# Nanobody mutations against a YfbU family protein

The target is a YfbU family protein from Rhizobiaceae.

Target sequence: MKLSQGEKLILMALAAEKDGKDELDLGFIRSAILSGNTWALTWELSGIPTDDVDPAIAEETADILSMWSYIEHSVRQLPAEQKEKIQKDAYPFKLEFSGFDGNNDAHYGVASFMIKDMGRFEEFRDRPLNSHTQSSLPSYRRMLPIYKEEMHNKGFSSSSSLTADSILKIVMPE

Starting nanobody, numbered sequentially: QVQLVETGGGLVQPGGSLRLSCTASGFLPGVRMMTWYRQAPGKQRELVAVIFTKDDITNYTDSVRGRFTISRDNTKNMVYLQMNSLKPEDTAVYYCNVDNGHSWGQGTQVTVSS

A model of the two together, with the target as the first chain:
């Protein structure tokens, strides 16, 4: 859904009235409109963004979080000796979700909203979502098509977790 | 946040069957996983089954494998749990969840006794 900046302002004003929170100066807004000085709304109400996150970023974020949720689940289901072996074999690559780069990846803000505001992927709520590294997203993008292929190889008749070999194939670069 | 309503629980004899249903109000196109959990009195909530919405791939806890089947109806925002060959150990309150979310429904009681 796309909303104009004016539509966002109206919705924020309606939400503030219902919540009883006084976050908008409605007197200033009225004066700007009545005087024809609507340019002042952008200057003084700087909390109203002009651009929205691309919906494709939200789709990709959900795919990445779901992938990591299932990889981590699959690791937990491995026998103890296989868990120890796979940790060794994957080194230095991690078998757990490392977050997004909070400075450069729009996915960080989207993931935070999905987890904290929409209440999805609760297993990640109390974990760091900011990786503070530049390389996480390219790795996740490389992993996604491999993950989908390995899921298909398992999914036709299987109700089991990913195997240790499948996990390594997904996580490790070629 | 999504609201969840579980139905279809009841009293059944060992070896019997039940079909649980979960309606998720506010299901969005972005849901990736749907799960069933159960909680017996005095025990922690445990995962029973999961279905991944993109490919309908399923997984089960070992104690129900081969007896329980998770499925969904994408057009109705419904997830189901078919429970066959029920045992007294399956007695619990059953809950559905989406994307391992924070919100929980009231659950539906399943009781297996002779």
């Amino acid at each position: 859904m796309k909303l104009s900046q004016g539509e966002k302002l109206i919705l924020m004003a309606l939400a503030a009235e219902k919540d009883g929170k006084d976050e908008l100066d409605l007197g200033f807004i009225r004066s700007a409109i009545l005087s024809g000085n609507t340019w002042a709304l952008t200057w003084e109400l700087s909390g109203i963004p002009t651009d929205d996150v691309d919906p494709a970023i939200a789709e990709e974020t959900a795919d990445i979080l779901s992938m990591w949720s299932y990889i981590e689940h699959s690791v937990r289901q491995l026998p103890a000796e296989q868990k120890e072996k796979i940790q060794k074999d994957a080194y230095p690559f991690k078998l757990e979700f490392s977050g997004f780069d909070g400075n450069n990846d729009a996915h960080y803000g989207v993931a935070s909203f999905m987890i904290k505001d929409m209440g999805r992927f609760e297993e990640f709520r109390d974990r760091p979502l900011n990786s503070h590294t530049q390389s996480s997203l390219p790795s996740y993008r490389r992993m996604l098509p491999i993950y989908k292929e390995e899921m298909h190889n398992k999914g036709f008749s299987s109700s089991s977790s990913l195997t240790a070999d499948s996990i390594l194939k997904i996580v490790m670069p070629e | 946040q999504v609201q969840l309503v579980e139905t279809g629980g009841g009293l059944v004899q060992p070896g019997g069957s039940l079909r649980l249903s979960c309606t998720a109000s506010g299901f969005l196109p972005g849901v990736r996983m749907m799960t069933w959990y159960r909680q017996a009195p005095g025990k922690q909530r445990e995962l029973v089954a999961v279905i991944f919405t993109k490919d309908d791939i399923t997984n089960y806890t070992d104690s129900v494998r081969g007896r329980f089947t998770i499925s969904r109806d994408n057009t109705k925002n419904m997830v189901y749990l078919q429970m066959n060959s029920l045992k007294p150990e399956d007695t619990a309150v059953y809950y559905c969840n989406v994307d391992n979310g924070h919100s929980w429904g009231q659950g539906t009681q399943v009781t297996v006794s002779s």

All structures and binding outcomes here are computed predictions, with no experimental measurements behind them.

## Trial 1: N59G

Problem: Binder N59, in CDR2, hydrogen-bonds to target H73 and S161. What does removing its side chain with N59G do?

Solution: The mutation is predicted to boost binding greatly. G59 only grazes the target, but neighboring binder Y60 gains backbone-to-backbone hydrogen bonds with target S158 and S160. Glycine probably lets the two backbones approach, outweighing the contacts lost between binder D55 and target H152 and between binder R65 and target S159. This variant becomes the template, the best design so far, on which new mutations are made.

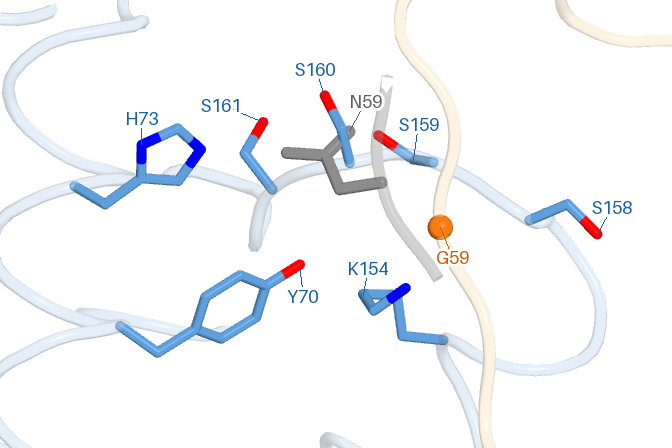
N59G, with the old side chain gray, the new residue orange, and target residues including H73 and S158–S161 blue. Only one of the repeated predictions is pictured each time, with dashes for its possible hydrogen bonds; the text counts only contacts that most of the models share.

## Trial 2: F27W

Problem: Binder F27, in CDR1, has no consistent contact with the target. How does the larger ring of F27W fare?

Solution: It is predicted to be very harmful, so the template keeps F27. The W27 backbone hydrogen-bonds to target R120, which leaves the decline unexplained.

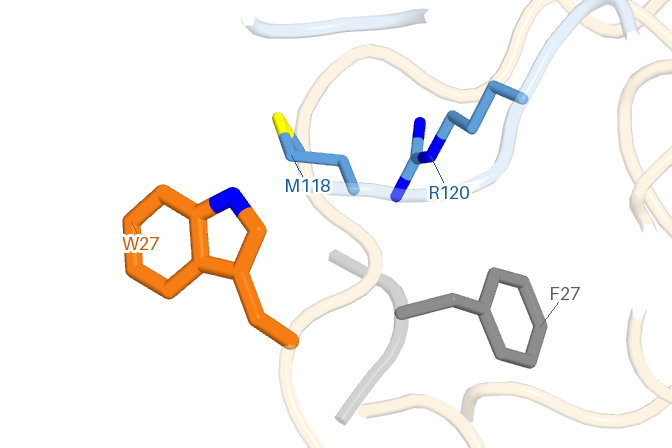
F27W near target M118 and R120, with the earlier binder laid onto the new pose.

## Trial 3: I57Y

Problem: Binder I57, in CDR2, rests against target M151. What follows when I57Y makes it aromatic?

Solution: Predicted binding diminishes sharply, and I57 stays. The variant has no reliable placement on the target. A compact aliphatic group may fit against methionine better than a long ring with a polar tip.

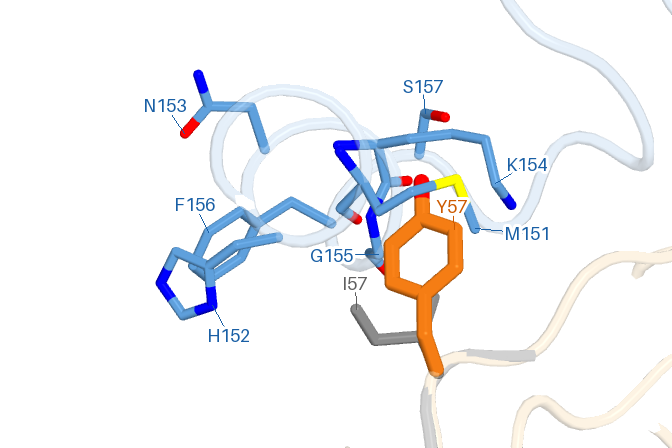
I57Y laid onto the earlier pose, beside target M151–S157.

## Trial 4: G59L

Problem: Binder G59 lightly brushes target K154 and S158–S160. What is the effect of adding a hydrophobic side chain with G59L?

Solution: Leucine is predicted to be severely damaging, and the template stands. No dependable pose emerges, but the added bulk plausibly obstructs the backbone pairing next door.

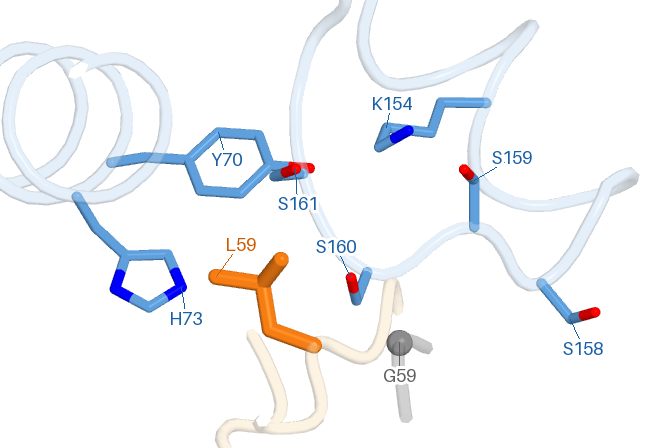
G59L with target Y70, H73, K154 and S158–S161.

## Trial 5: G30E

Problem: The backbone of binder G30, in CDR1, hydrogen-bonds to target R120. How does G30E, an acid near that arginine, perform?

Solution: It is predicted to diminish binding greatly and is dropped. The bound arrangement becomes uncertain. The loop may need glycine's small size or flexibility more than an opposite charge.

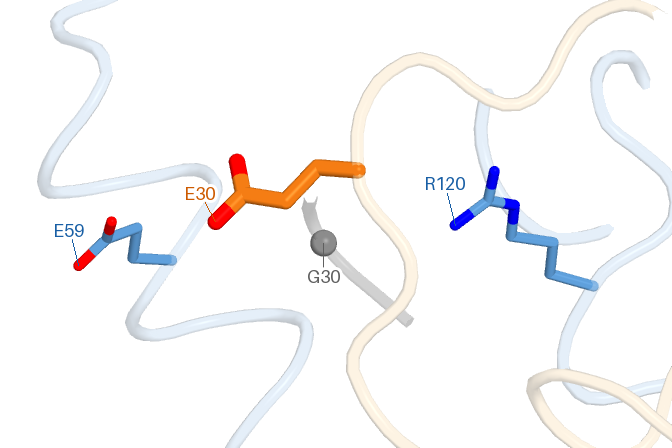
G30E with target E59 and R120.

## Trial 6: G101W

Problem: Binder G101, in CDR3, skims target G119–E122. What does the large side chain of G101W do here?

Solution: The prediction is strongly harmful, so G101 remains. W101 lies against target M118, G119 and R120, but binder H102 loses its hydrogen bond to target E122. The new packing seems to come at the cost of CDR3's polar fit.

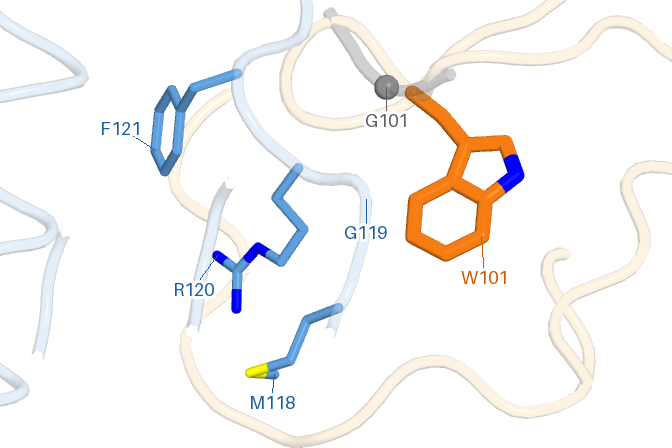
G101W with target M118–F121.

## Trial 7: K54N

Problem: Binder K54, in CDR2, forms a salt bridge with target D63. What happens when K54N removes the charge?

Solution: The mutation is predicted to be tolerated, with no clear change, and the template keeps K54. N54 hardly reaches target D63. The bridge may add little because binder R32 already pairs with that aspartate.

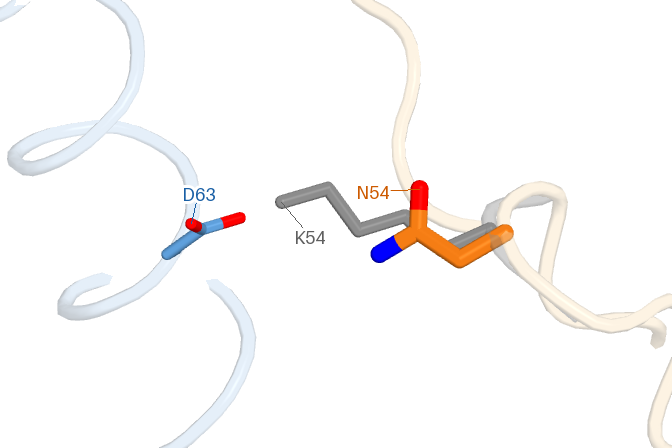
K54N with target D63.

## Trial 8: F52A

Problem: Binder F52, in CDR2, packs against target Y70 and M151. What comes of trimming it to a methyl group with F52A?

Solution: This is predicted to be highly damaging, and F52 is retained. No convincing pose results, probably because alanine cannot cover the hydrophobic surface the ring occupies.

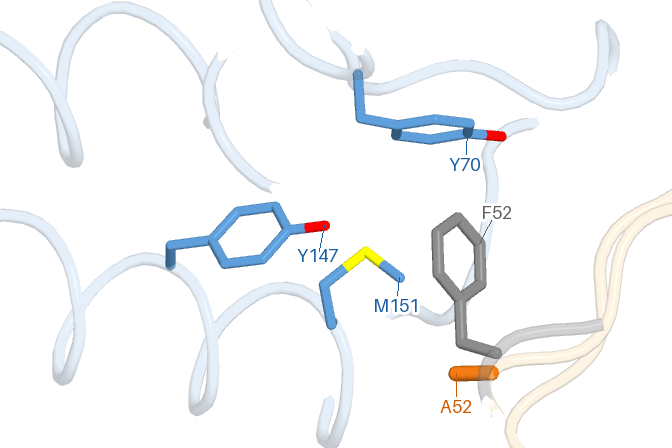
F52A with target Y70, Y147 and M151.

## Trial 9: F52M

Problem: F52M replaces the same binder ring, against target Y70 and M151, with a flexible hydrophobic chain. How does it compare?

Solution: Methionine is predicted to diminish binding steeply, leaving the template unchanged. Its contacts cannot be assigned reliably. Together with alanine, it suggests that the ring's flat, rigid shape matters as well as its hydrophobicity.

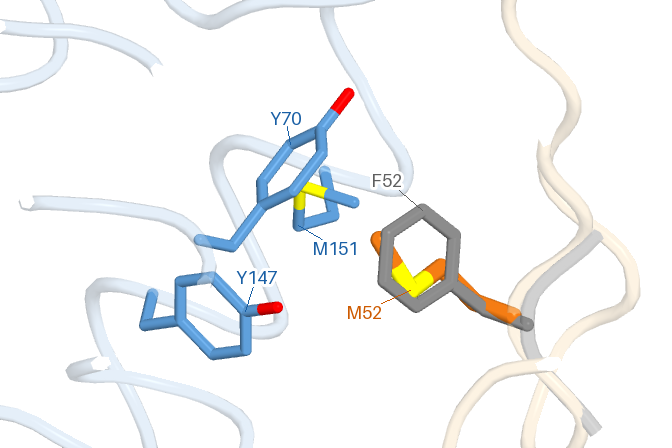
F52M with target Y70, Y147 and M151.

## Trial 10: N100G

Problem: Binder N100, in CDR3, hydrogen-bonds to target S69 and E123 and pairs backbones with target E122. What does N100G do?

Solution: It is predicted to be very harmful, so N100 stays. The variant's placement is unclear. Losing the amide's hydrogen bonds while loosening the loop is a likely cause.

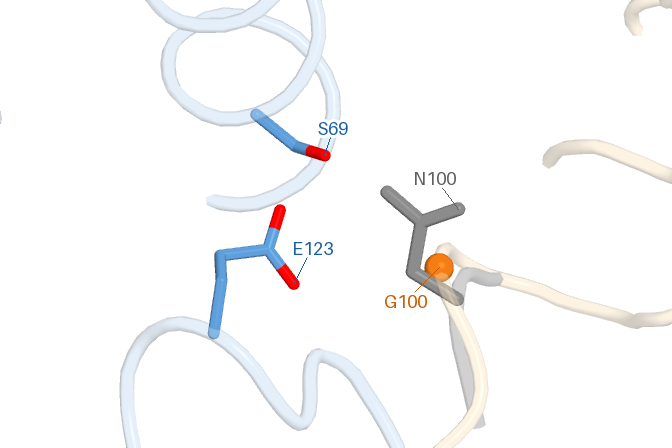
N100G laid onto the earlier pose, with target S69 and E123.

## Trial 11: G30F

Problem: Binder G30 meets target R120 through its backbone. How does an aromatic side chain, G30F, fare there?

Solution: Predicted binding is greatly diminished, and G30 is kept. There is no trustworthy pose to inspect. Since an acid and a ring both fare badly, the trouble may be having a side chain at all.

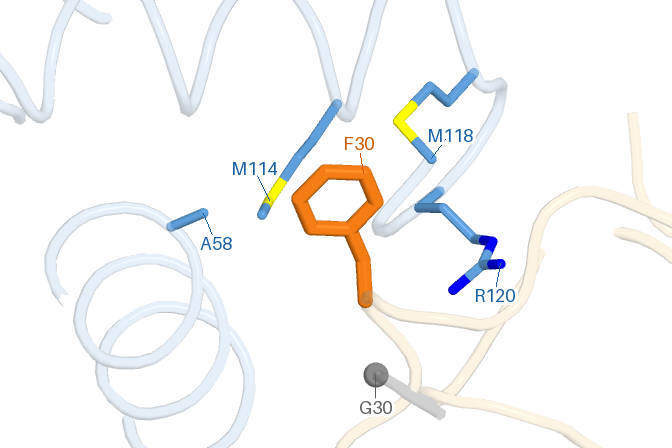
G30F with target A58, M114, M118 and R120.

## Trial 12: P29G

Problem: Binder P29, in CDR1, makes no lasting target contact. What follows when P29G swaps a rigid residue for a flexible one?

Solution: The swap is predicted to be advantageous and joins the template. The backbones of binder G29 and F27 now hydrogen-bond to target R120, and binder N100 gains a backbone bond with target F121. Freed from proline's ring, CDR1 can probably turn its carbonyls toward the arginine.

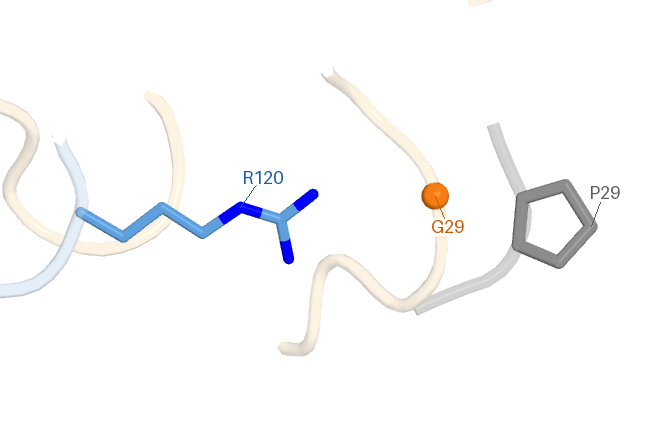
P29G with target R120.

## Trial 13: L28R

Problem: Binder L28, in CDR1, makes only glancing contact with target R120. What is the effect of a positive charge from L28R?

Solution: Arginine is predicted to be severely damaging and is not adopted. With the pose uncertain, repulsion from target R120 and loss of a leucine that supports the loop are both possible reasons.

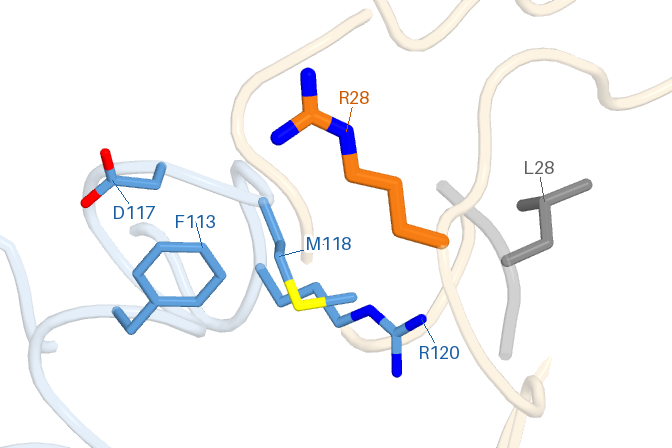
L28R laid onto the earlier pose, with target F113, D117, M118 and R120.

## Trial 14: F27Q

Problem: Binder F27 now leans on target M118 while its backbone bonds to target R120. How does the polar replacement F27Q perform?

Solution: It is predicted to be helpful, and the template takes on Q27. The backbone bond to target R120 persists, while the M118 packing goes. Contacts alone do not explain the gain, though the tryptophan result also suggests that aromatic bulk suits this position poorly.

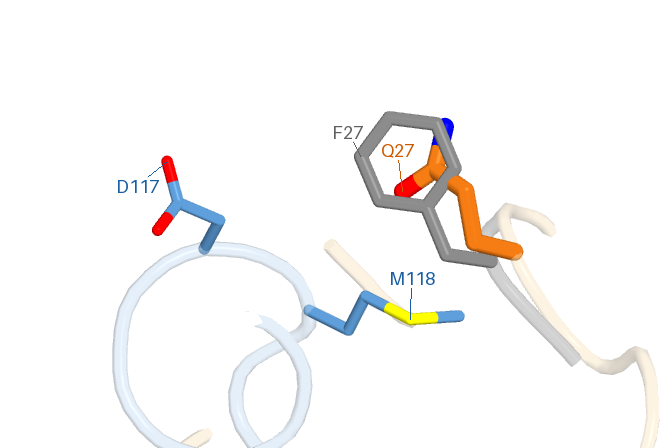
F27Q with target D117 and M118.

## Trial 15: G59E

Problem: Binder G59 sits at the edge of contact with target K154 and S158–S160. What happens when G59E places an acid near that lysine?

Solution: The mutation is predicted to diminish binding greatly, so G59 stays. Binder E59 forms a salt bridge with target K154, packs against target Y70, S160 and S161, and hydrogen-bonds to the S160 backbone. Binder M33, R65 and N100 also gain contacts. Yet binder Y60 loses its backbone bonds to target S158 and S160, which apparently matter more than all these additions.

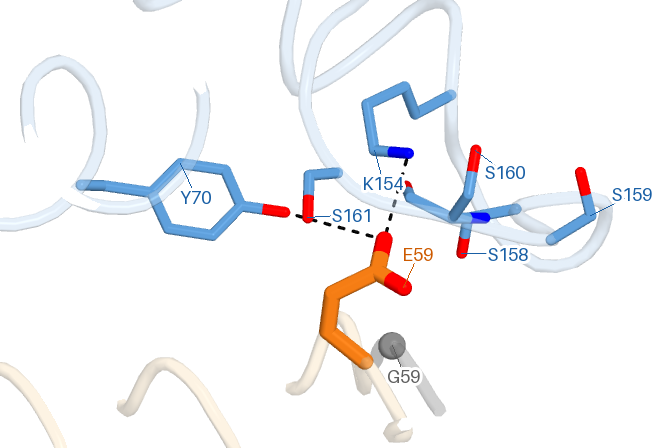
G59E with target Y70, K154 and S158–S161.

## Trial 16: G30Q

Problem: Binder G30 now just brushes target A62 and R120. What does a neutral polar side chain, G30Q, do?

Solution: Glutamine is predicted to be very harmful, and the template holds. No well-defined pose is found. Charged, aromatic and neutral polar replacements all fare poorly, pointing to tight space or a backbone shape that favors glycine.

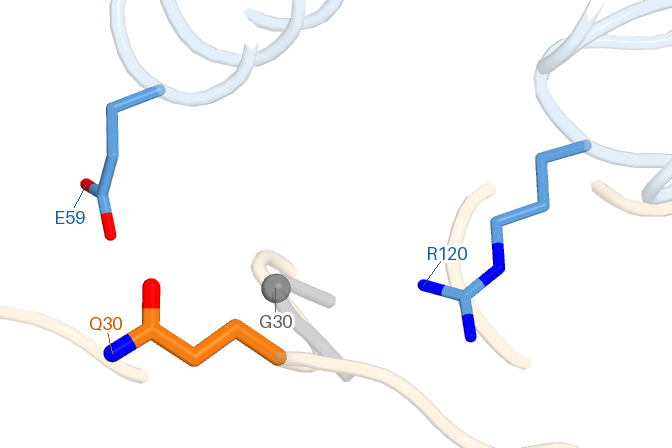
G30Q with target E59 and R120.

## Trial 17: G59Q

Problem: G59Q puts an uncharged amide where binder G59 grazes target K154 and S158–S160. How does it compare with the template?

Solution: It is predicted to diminish binding, and glycine is retained. Q59 rests against target S160, while binder Y60 loses its backbone bond to target S158. The bond to S160 survives, which may explain why the penalty is smaller than with glutamate.

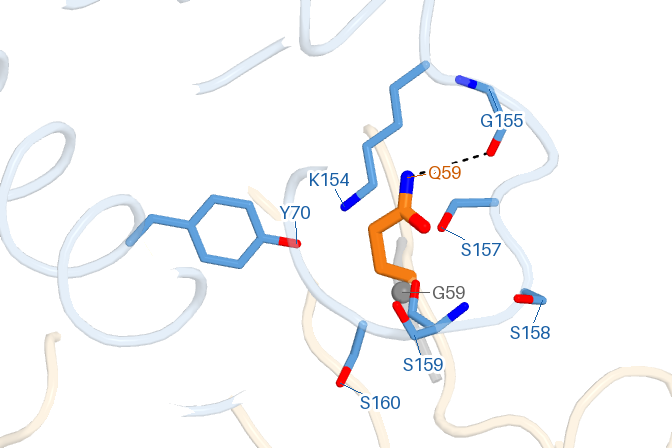
G59Q with target Y70, K154, G155 and S157–S160.

## What this target wants from a binder

The best design in the series carries F27Q+P29G+N59G and is predicted to bind far better than the start, with a well-defined modelled interface.

Final sequence: QVQLVETGGGLVQPGGSLRLSCTASGQLGGVRMMTWYRQAPGKQRELVAVIFTKDDITGYTDSVRGRFTISRDNTKNMVYLQMNSLKPEDTAVYYCNVDNGHSWGQGTQVTVSS

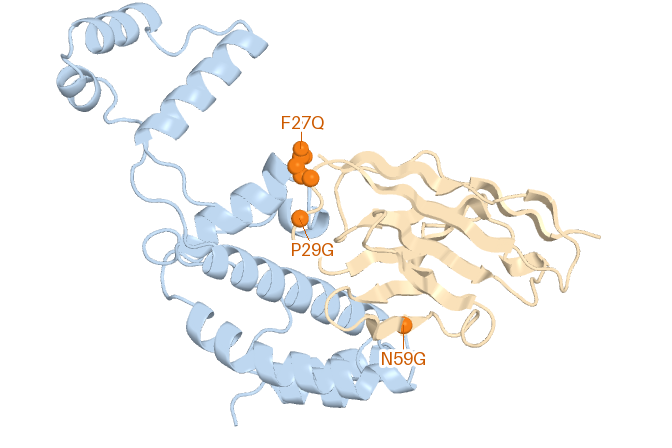
The final complex, with the target pale blue, the binder pale orange, and side chains that differ from the start as orange spheres.

In CDR2, the predictions favor an aromatic F52 against target Y70 and M151, and an aliphatic I57 against M151. They favor glycine at binder position 59, apparently so that Y60 can pair backbones with target S158 and S160.

In CDR1, they favor Q27 and G29, whose backbones engage target R120, with L28 and G30 preserved. Binder R32 forms salt bridges with target E59 and D63, though no trial tests it, while the charge of binder K54 appears dispensable.

In CDR3, they favor the amide of N100, which bonds to target S69 and E123. Binder D99 and H102, also untested, pair with the target backbone and engage target R120 and E122 respectively.

The predictions argue against adding side chains at binder positions 30 and 59, large rings at 27, 57 and 101, and arginine at 28. Overall, they favor preserving close backbone hydrogen bonds over adding side-chain contacts that displace them.